User: The target is a nucleotidyltransferase family protein from Ignavibacteria, and its sequence here may be only one domain of it. The binder is an antibody Fv, a heavy-chain and light-chain variable pair, numbered sequentially along each chain.

Target sequence: MDKTEIQYLLKKNMHKLESMFGVTNIGLFGSYARDENNEQSDIDIVVEVMGADLFLMASLKNYLENIFQKKVDIVRLRKNMNNLLKKRIEQNALYVR

Starting binder sequences: VH: QVQLVQSGAEVKKPGSSVKVSCKASGGSISDYAISWVRQAPGQGLEWMGWISLYYDRKNYAQKFQGRVIITADESSNTAYMELNSLKSEDTAVYYCAKINDGYDSDRLSDNNLAFDIWGQGTMVTVSS VL: DIVLTQTPLSLPVSLGDQASISCRSSQSLQDFLGNIYLHWYLQKPGQSPKLLIYKVSNRASGVPDRFSGSGSGTDFTLKISRVEAEDLGVYFCSQASSSSSYTFGAGTKLELK

What does the binding site look like?

Expert: It centers on a target helix carrying Leu54, Phe55, Met57, Ala58, Lys61 and Asn62. Beside it lie a strand with Asp73, Ile74 and Arg76, a loop with Ala52 and Asp53, and the helix residues Met20 and Phe21. So greasy patches sit among charges of both signs. Structures and outcomes here are all computed, not measured, and could be wrong.

User: The starting design is our first reference. If we make heavy-chain Y55F and N111Y with light-chain S100G, do we lose affinity?

Expert: Yes, predicted affinity falls, and the reference stays. In the reference, heavy-chain Tyr55 (CDR-H2) lies against target Ala52, Asp53, Leu54 and Met57, heavy-chain Asn111 (CDR-H3) against Ala58 and Lys61, and light-chain Ser100 (CDR-L3) against Phe55. In the mutant, none of the three replacements has a reliable placement. Glycine has no side chain to offer Phe55, which may contribute, but the three substitutions can't be separated.

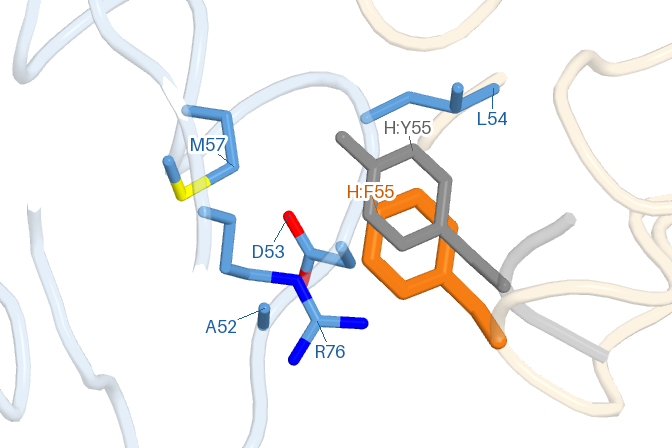
Heavy-chain Y55F near target Ala52, Asp53, Leu54, Met57 and Arg76, with the old side chain in gray, the new one in orange and the target in blue. Only one of the repeated predictions is pictured each time, with dashes for its possible hydrogen bonds; the text counts only contacts that most of the models share.

User: Tighter or looser binding after heavy-chain I99A and light-chain D31T?

Expert: Much looser, by prediction, so the reference stays. Heavy-chain Ile99 (CDR-H3) presses on target Leu54, while light-chain Asp31 (CDR-L1) only just reaches Ser59. Neither new residue is placed with confidence. Alanine is probably too small to fill the space against Leu54, though D31T may share the blame.

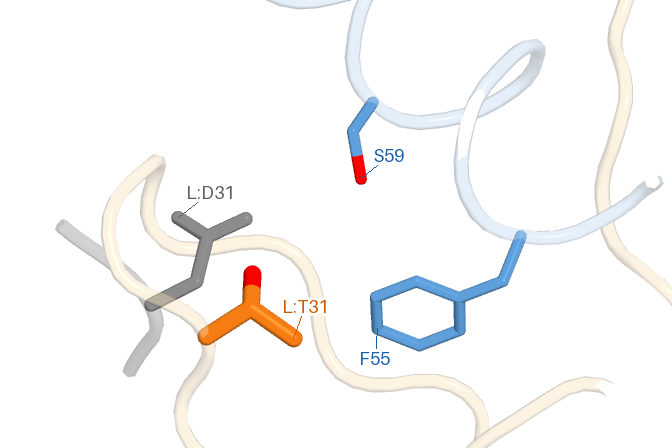
Light-chain D31T near target Phe55 and Ser59.

User: Were the binder to carry heavy-chain Y55K and light-chain S97Y, how would it fare against the target relative to the reference?

Expert: Likely far worse, so nothing carries forward. Heavy-chain Tyr55 again gives up its broad contact with target Ala52, Asp53, Leu54 and Met57, and no dependable position for Lys55 replaces it. Light-chain Ser97 (CDR-L3) merely grazes Phe55, and Tyr97 isn't placed reliably either. A charged lysine is probably a poor stand-in for an aromatic ring beside Leu54 and Met57, but S97Y came along too.

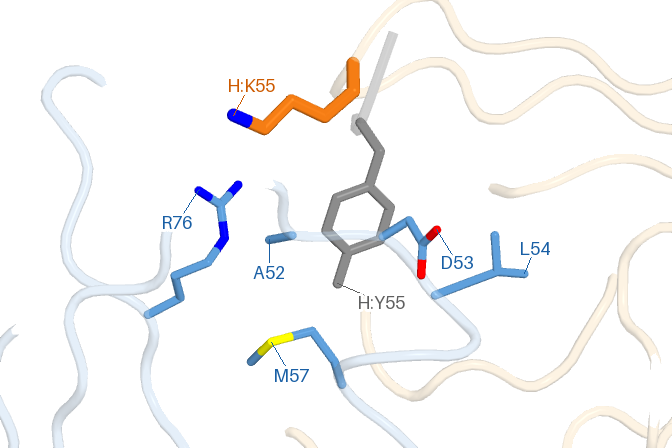
Heavy-chain Y55K, laid onto the earlier design's pose, near target Ala52, Asp53, Leu54, Met57 and Arg76.

User: Does combining heavy-chain A33F with light-chain L33G bring about stronger binding than the reference's?

Expert: No, binding is predicted to weaken, and the reference stands. Heavy-chain Ala33 (CDR-H1) sits at the edge of target Leu54, and light-chain Leu33 (CDR-L1) covers Tyr63. The model settles on no clear contact for either replacement. Phenylalanine may be too bulky for the heavy-chain position, but this mutant can't show which substitution does the harm.

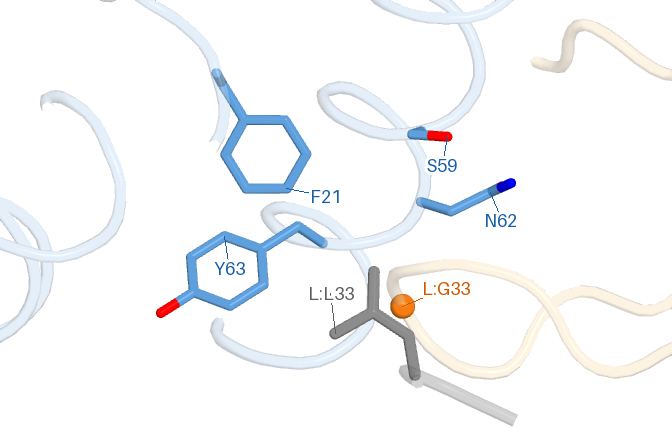
Light-chain L33G, laid onto the earlier design's pose, near target Phe21, Ser59, Asn62 and Tyr63.

User: I'm tempted to drop heavy-chain L108F from the panel. Would that mean missing a better binder?

Expert: No, it's predicted to bind about the same, so the reference is unchanged. Heavy-chain Leu108 (CDR-H3) touches target Met57, Lys61 and Ile74, and its backbone hydrogen-bonds with that of Ile74. Phe108 keeps all of this except the Lys61 contact. The likely reason is that one hydrophobic side chain replaces another.

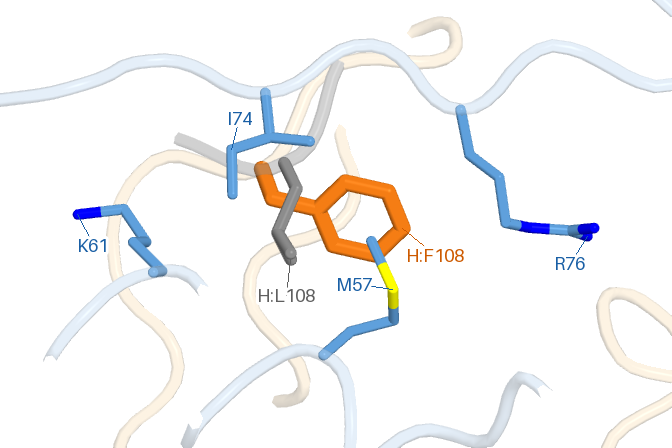
Heavy-chain L108F near target Met57, Lys61, Ile74 and Arg76.

User: If we make heavy-chain D101Y and light-chain S97G, do we lose affinity?

Expert: Yes, a loss is predicted, and the reference remains. Heavy-chain Asp101 (CDR-H3) rests on target Leu54, and light-chain Ser97 skims Phe55. Neither Tyr101 nor Gly97 has a trustworthy contact. An aromatic ring might seem a natural partner for leucine, but tyrosine is much larger than aspartate and may not fit. This pair alone doesn't settle it.

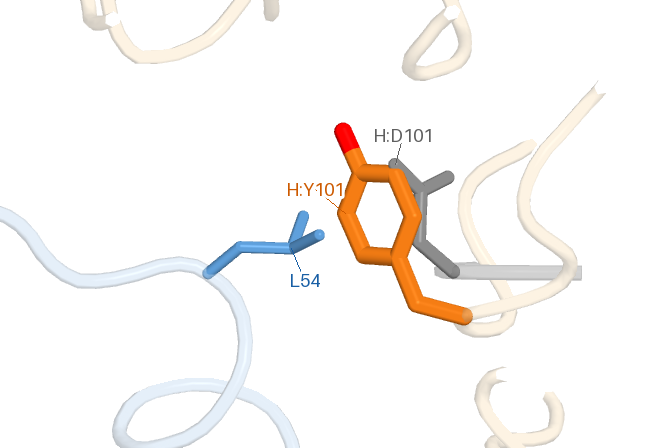
Heavy-chain D101Y near target Leu54.

User: Then take position 101 by itself. Tighter or looser binding after heavy-chain D101W?

Expert: Looser, the prediction says, and the reference holds. As the only substitution, it can be blamed directly. Asp101's contact with target Leu54 gives way to a tryptophan with no confident placement. Sheer size is again the likeliest problem.

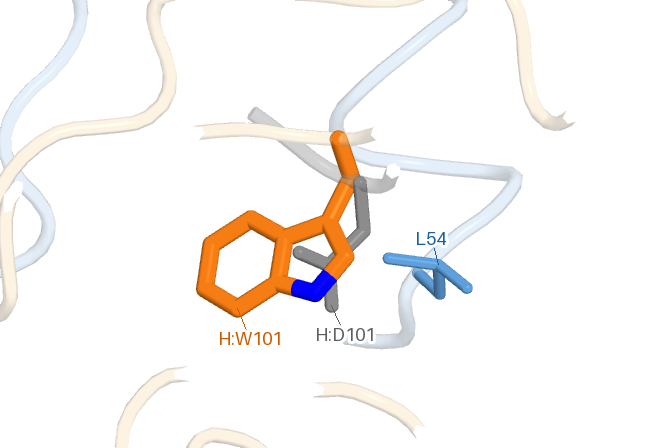
Heavy-chain D101W near target Leu54.

User: Were the binder to carry heavy-chain N111D and light-chain L33A, how would it fare relative to the reference?

Expert: Likely better, so this mutant becomes the new reference. Heavy-chain Asp111 stays on target Ala58 and forms a salt bridge with Lys61, where Asn111 only packed. Light-chain Ala33 trades Tyr63 for Asn62. Elsewhere, heavy-chain Arg57 gains a hydrogen bond to the backbone of Gly51, Ser109 one to Asp73, and Asp110 a salt bridge with Lys71. Opposite charges meeting at Lys61 may well help, but the two substitutions share the credit.

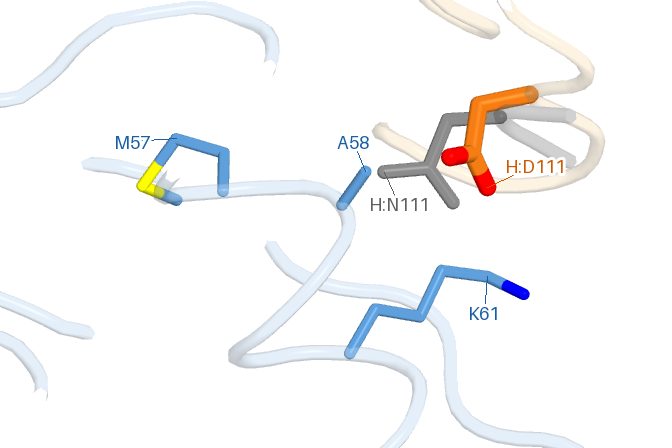
Heavy-chain N111D near target Met57, Ala58 and Lys61.

User: Does light-chain S101E bring about stronger binding than the new reference's?

Expert: No; predicted binding matches the reference, which stays. Ser101 (CDR-L3) hardly meets target Phe55, and Glu101 does no more. Light-chain Asp31 gains a hydrogen bond to Ser59, while heavy-chain Arg57 loses the one to Gly51's backbone. A position this marginal probably has little influence.

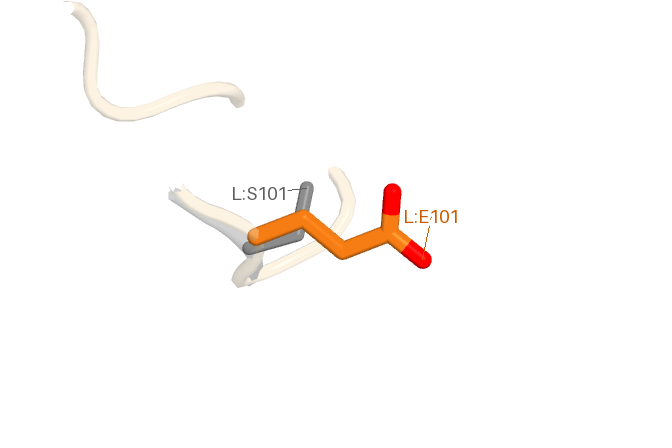
Light-chain S101E, with no target residue close enough to be drawn.

User: I'm tempted to drop light-chain F32I. Would that mean missing a better binder?

Expert: No, it's expected to bind about the same, and the reference is kept. Phe32 (CDR-L1) sits against target Met20; Ile32 does too, and also reaches Phe21. Both side chains are hydrophobic, which probably suffices at this greasy spot.

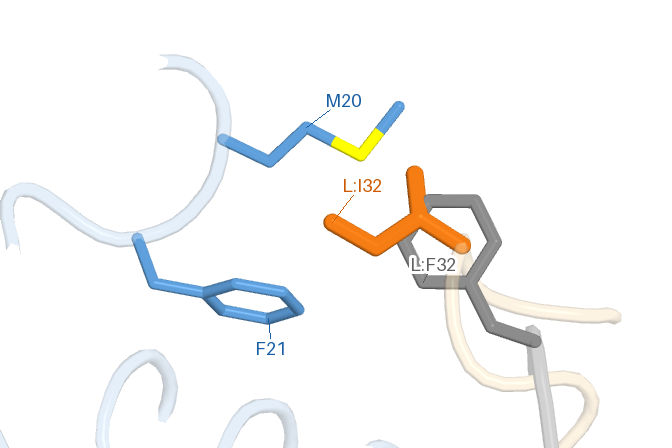
Light-chain F32I near target Met20 and Phe21.

User: If we make heavy-chain I99V and S109N with light-chain Y102H, do we lose affinity?

Expert: Yes, affinity is predicted to fall, so the reference stays. Heavy-chain Val99 only brushes target Leu54, where Ile99 packed firmly. Asn109 loses Ser109's hydrogen bonds to Lys61 and Asp73, and light-chain His102 (CDR-L3) loses Tyr102's hold on Phe55. Heavy-chain Asp110 also drops its salt bridge with Lys71. Valine's smaller size may explain the weaker Leu54 contact, but the overall loss belongs to all three substitutions together.

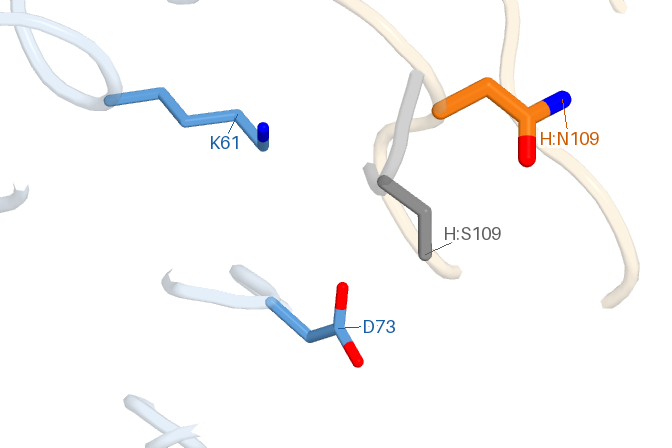
Heavy-chain S109N near target Lys61 and Asp73.

User: Tighter or looser binding after light-chain N35V?

Expert: Much tighter, by prediction, and this mutant becomes the reference. Asn35 (CDR-L1) both packs against target Asn62 and hydrogen-bonds to it; Val35 keeps only the packing. Light-chain Phe32 now also touches Phe21. Valine may spare the cost of burying a polar side chain, but the contacts don't account for so large a gain. The credit is clear, though, since nothing else changed.

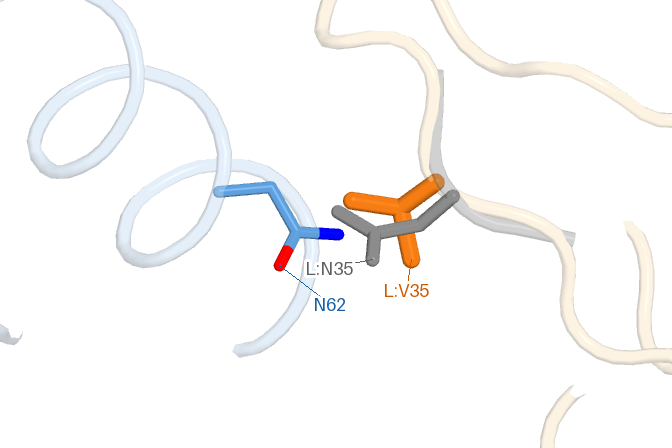
Light-chain N35V near target Asn62.

User: Were the binder to carry heavy-chain D56E and D106G with light-chain A96V, how would it fare relative to this reference?

Expert: Likely better, so all three substitutions carry forward. The contacts don't readily explain it. Heavy-chain position 56 (CDR-H2) has no steady target contact before or after. Asp106 (CDR-H3) gives up a salt bridge with Arg78, packing on Met81 and a hydrogen bond to Asn82's backbone; Gly106 merely skirts Ile74 and Val75. Light-chain Val96 (CDR-L3) touches Phe55 less than Ala96 did. Heavy-chain Asp111 even loses its salt bridge with Lys61. In return, light-chain Tyr37 gains packing on Phe55, and heavy-chain Arg107 is no longer close to the like-charged Arg88. That relief may help, but no single substitution can claim the gain.

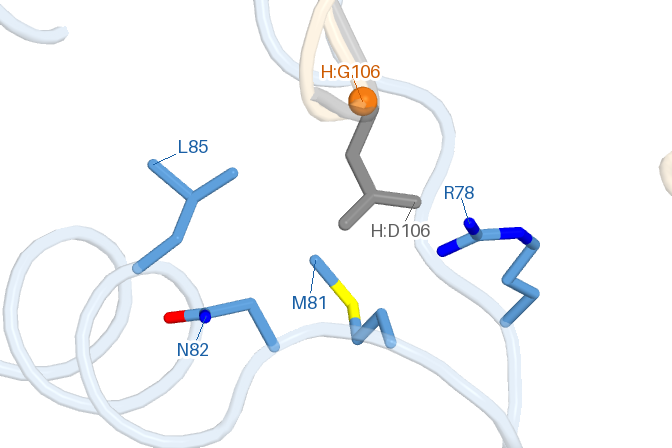
Heavy-chain D106G near target Arg78, Met81, Asn82 and Leu85.

User: Does light-chain A33S with S98I bring about stronger binding than that?

Expert: No; the mutant is predicted to match the reference, which stays. Ser33 keeps Ala33's contact with target Asn62, loses the one with Asn66 and hydrogen-bonds to Tyr63's backbone. Position 98 (CDR-L3) packs on Phe55 as serine or isoleucine. Serine is nearly as small as alanine, which probably lets it fit.

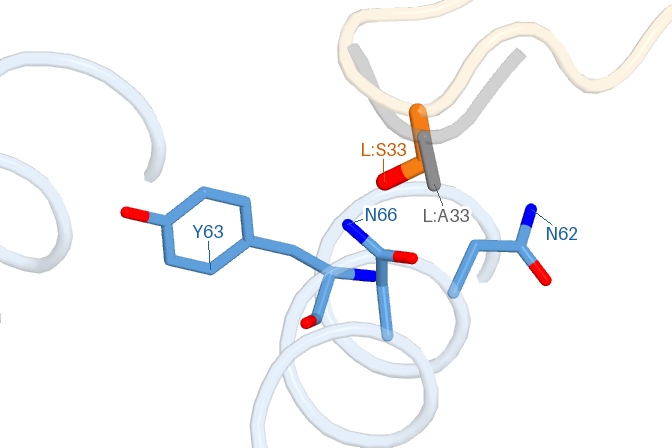
Light-chain A33S near target Asn62, Tyr63 and Asn66.

User: I'm tempted to drop heavy-chain G106R with light-chain S100F. Would that mean missing a better binder?

Expert: No, drop it; binding is predicted to decline sharply, and the reference stays. Light-chain Ser100 hydrogen-bonds to target Asp53 and to Phe55's backbone. A phenylalanine side chain can't make such bonds, a likely part of the loss. Neither Phe100 nor heavy-chain Arg106 finds a confident position, and the two effects can't be told apart.

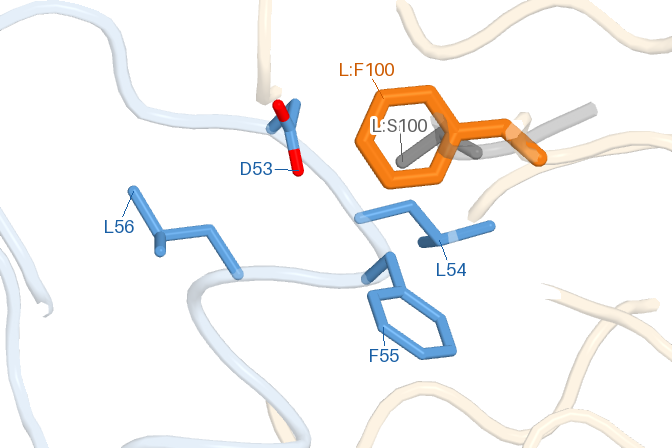
Light-chain S100F near target Asp53, Leu54, Phe55 and Leu56.

User: If we make heavy-chain E56D and D110L with light-chain S97W, do we lose affinity?

Expert: Yes, a great deal, according to the prediction, and the reference stays. Heavy-chain Asp110 (CDR-H3) holds target Lys71 in a salt bridge; uncharged Leu110 can't, and only grazes Lys61. Light-chain Trp97 touches Phe55 less than Ser97 did, and light-chain Asp31 loses Ser59 and Asn62. Position 56 touches nothing steadily either way. The lost charge pair is a plausible cause, but not an isolated one.

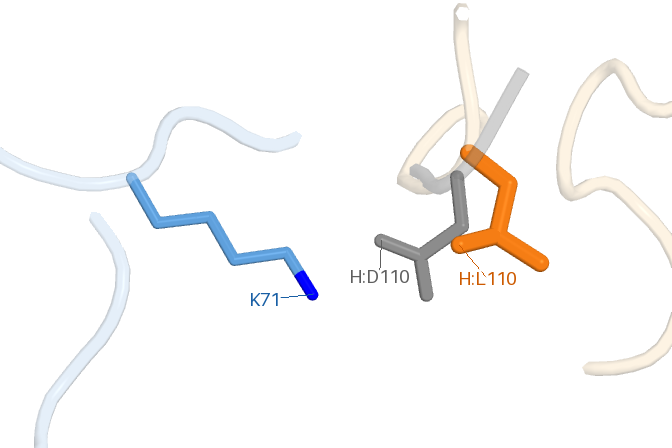
Heavy-chain D110L near target Lys71.

User: So which design ends up best overall?

Expert: The mutant that added heavy-chain D56E and D106G with light-chain A96V, on top of heavy-chain N111D and light-chain L33A and N35V. It is predicted to bind far better than the starting design.

Final binder sequences: VH: QVQLVQSGAEVKKPGSSVKVSCKASGGSISDYAISWVRQAPGQGLEWMGWISLYYERKNYAQKFQGRVIITADESSNTAYMELNSLKSEDTAVYYCAKINDGYDSGRLSDDNLAFDIWGQGTMVTVSS VL: DIVLTQTPLSLPVSLGDQASISCRSSQSLQDFAGVIYLHWYLQKPGQSPKLLIYKVSNRASGVPDRFSGSGSGTDFTLKISRVEAEDLGVYFCSQVSSSSSYTFGAGTKLELK

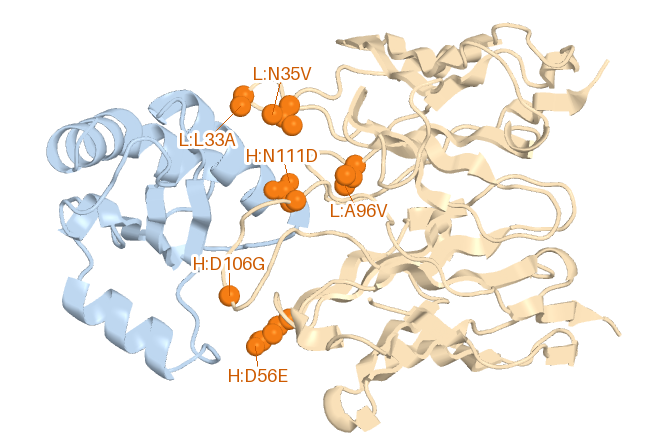
The whole final complex, with the target in pale blue, the binder in pale orange and the side chains that differ from the start as orange spheres.

User: What does this target want from a binder?

Expert: The predictions favor hydrophobic contacts on the central helix, framed by well-placed polar and charged groups. On the heavy chain, they favor Tyr55 over Ala52, Asp53, Leu54 and Met57, and Ile99 against Leu54; smaller residues at 99 coincide with losses, though always alongside other changes. Position 101 wants compact Asp: Trp alone weakens binding. Position 108 accepts Leu or Phe. Asp110 suits Lys71, and Arg107, never varied, pairs with Asp44 and Asp73.

On the light chain, Val35 against Asn62 is the clearest single gain. Position 32 takes Phe or Ile against Met20 and Phe21, position 33 seems content with small Ala or Ser, and Ser100 is worth keeping for its hydrogen bonds near Asp53 and Phe55.

What to avoid is bulk at heavy-chain 101 and, less certainly, lysine at heavy-chain 55, arginine at heavy-chain 106, or loss of the acid at heavy-chain 110. Nor should contacts be simply counted: Val35 gives up a hydrogen bond and Gly106 a salt bridge, yet both belong to mutants predicted to improve.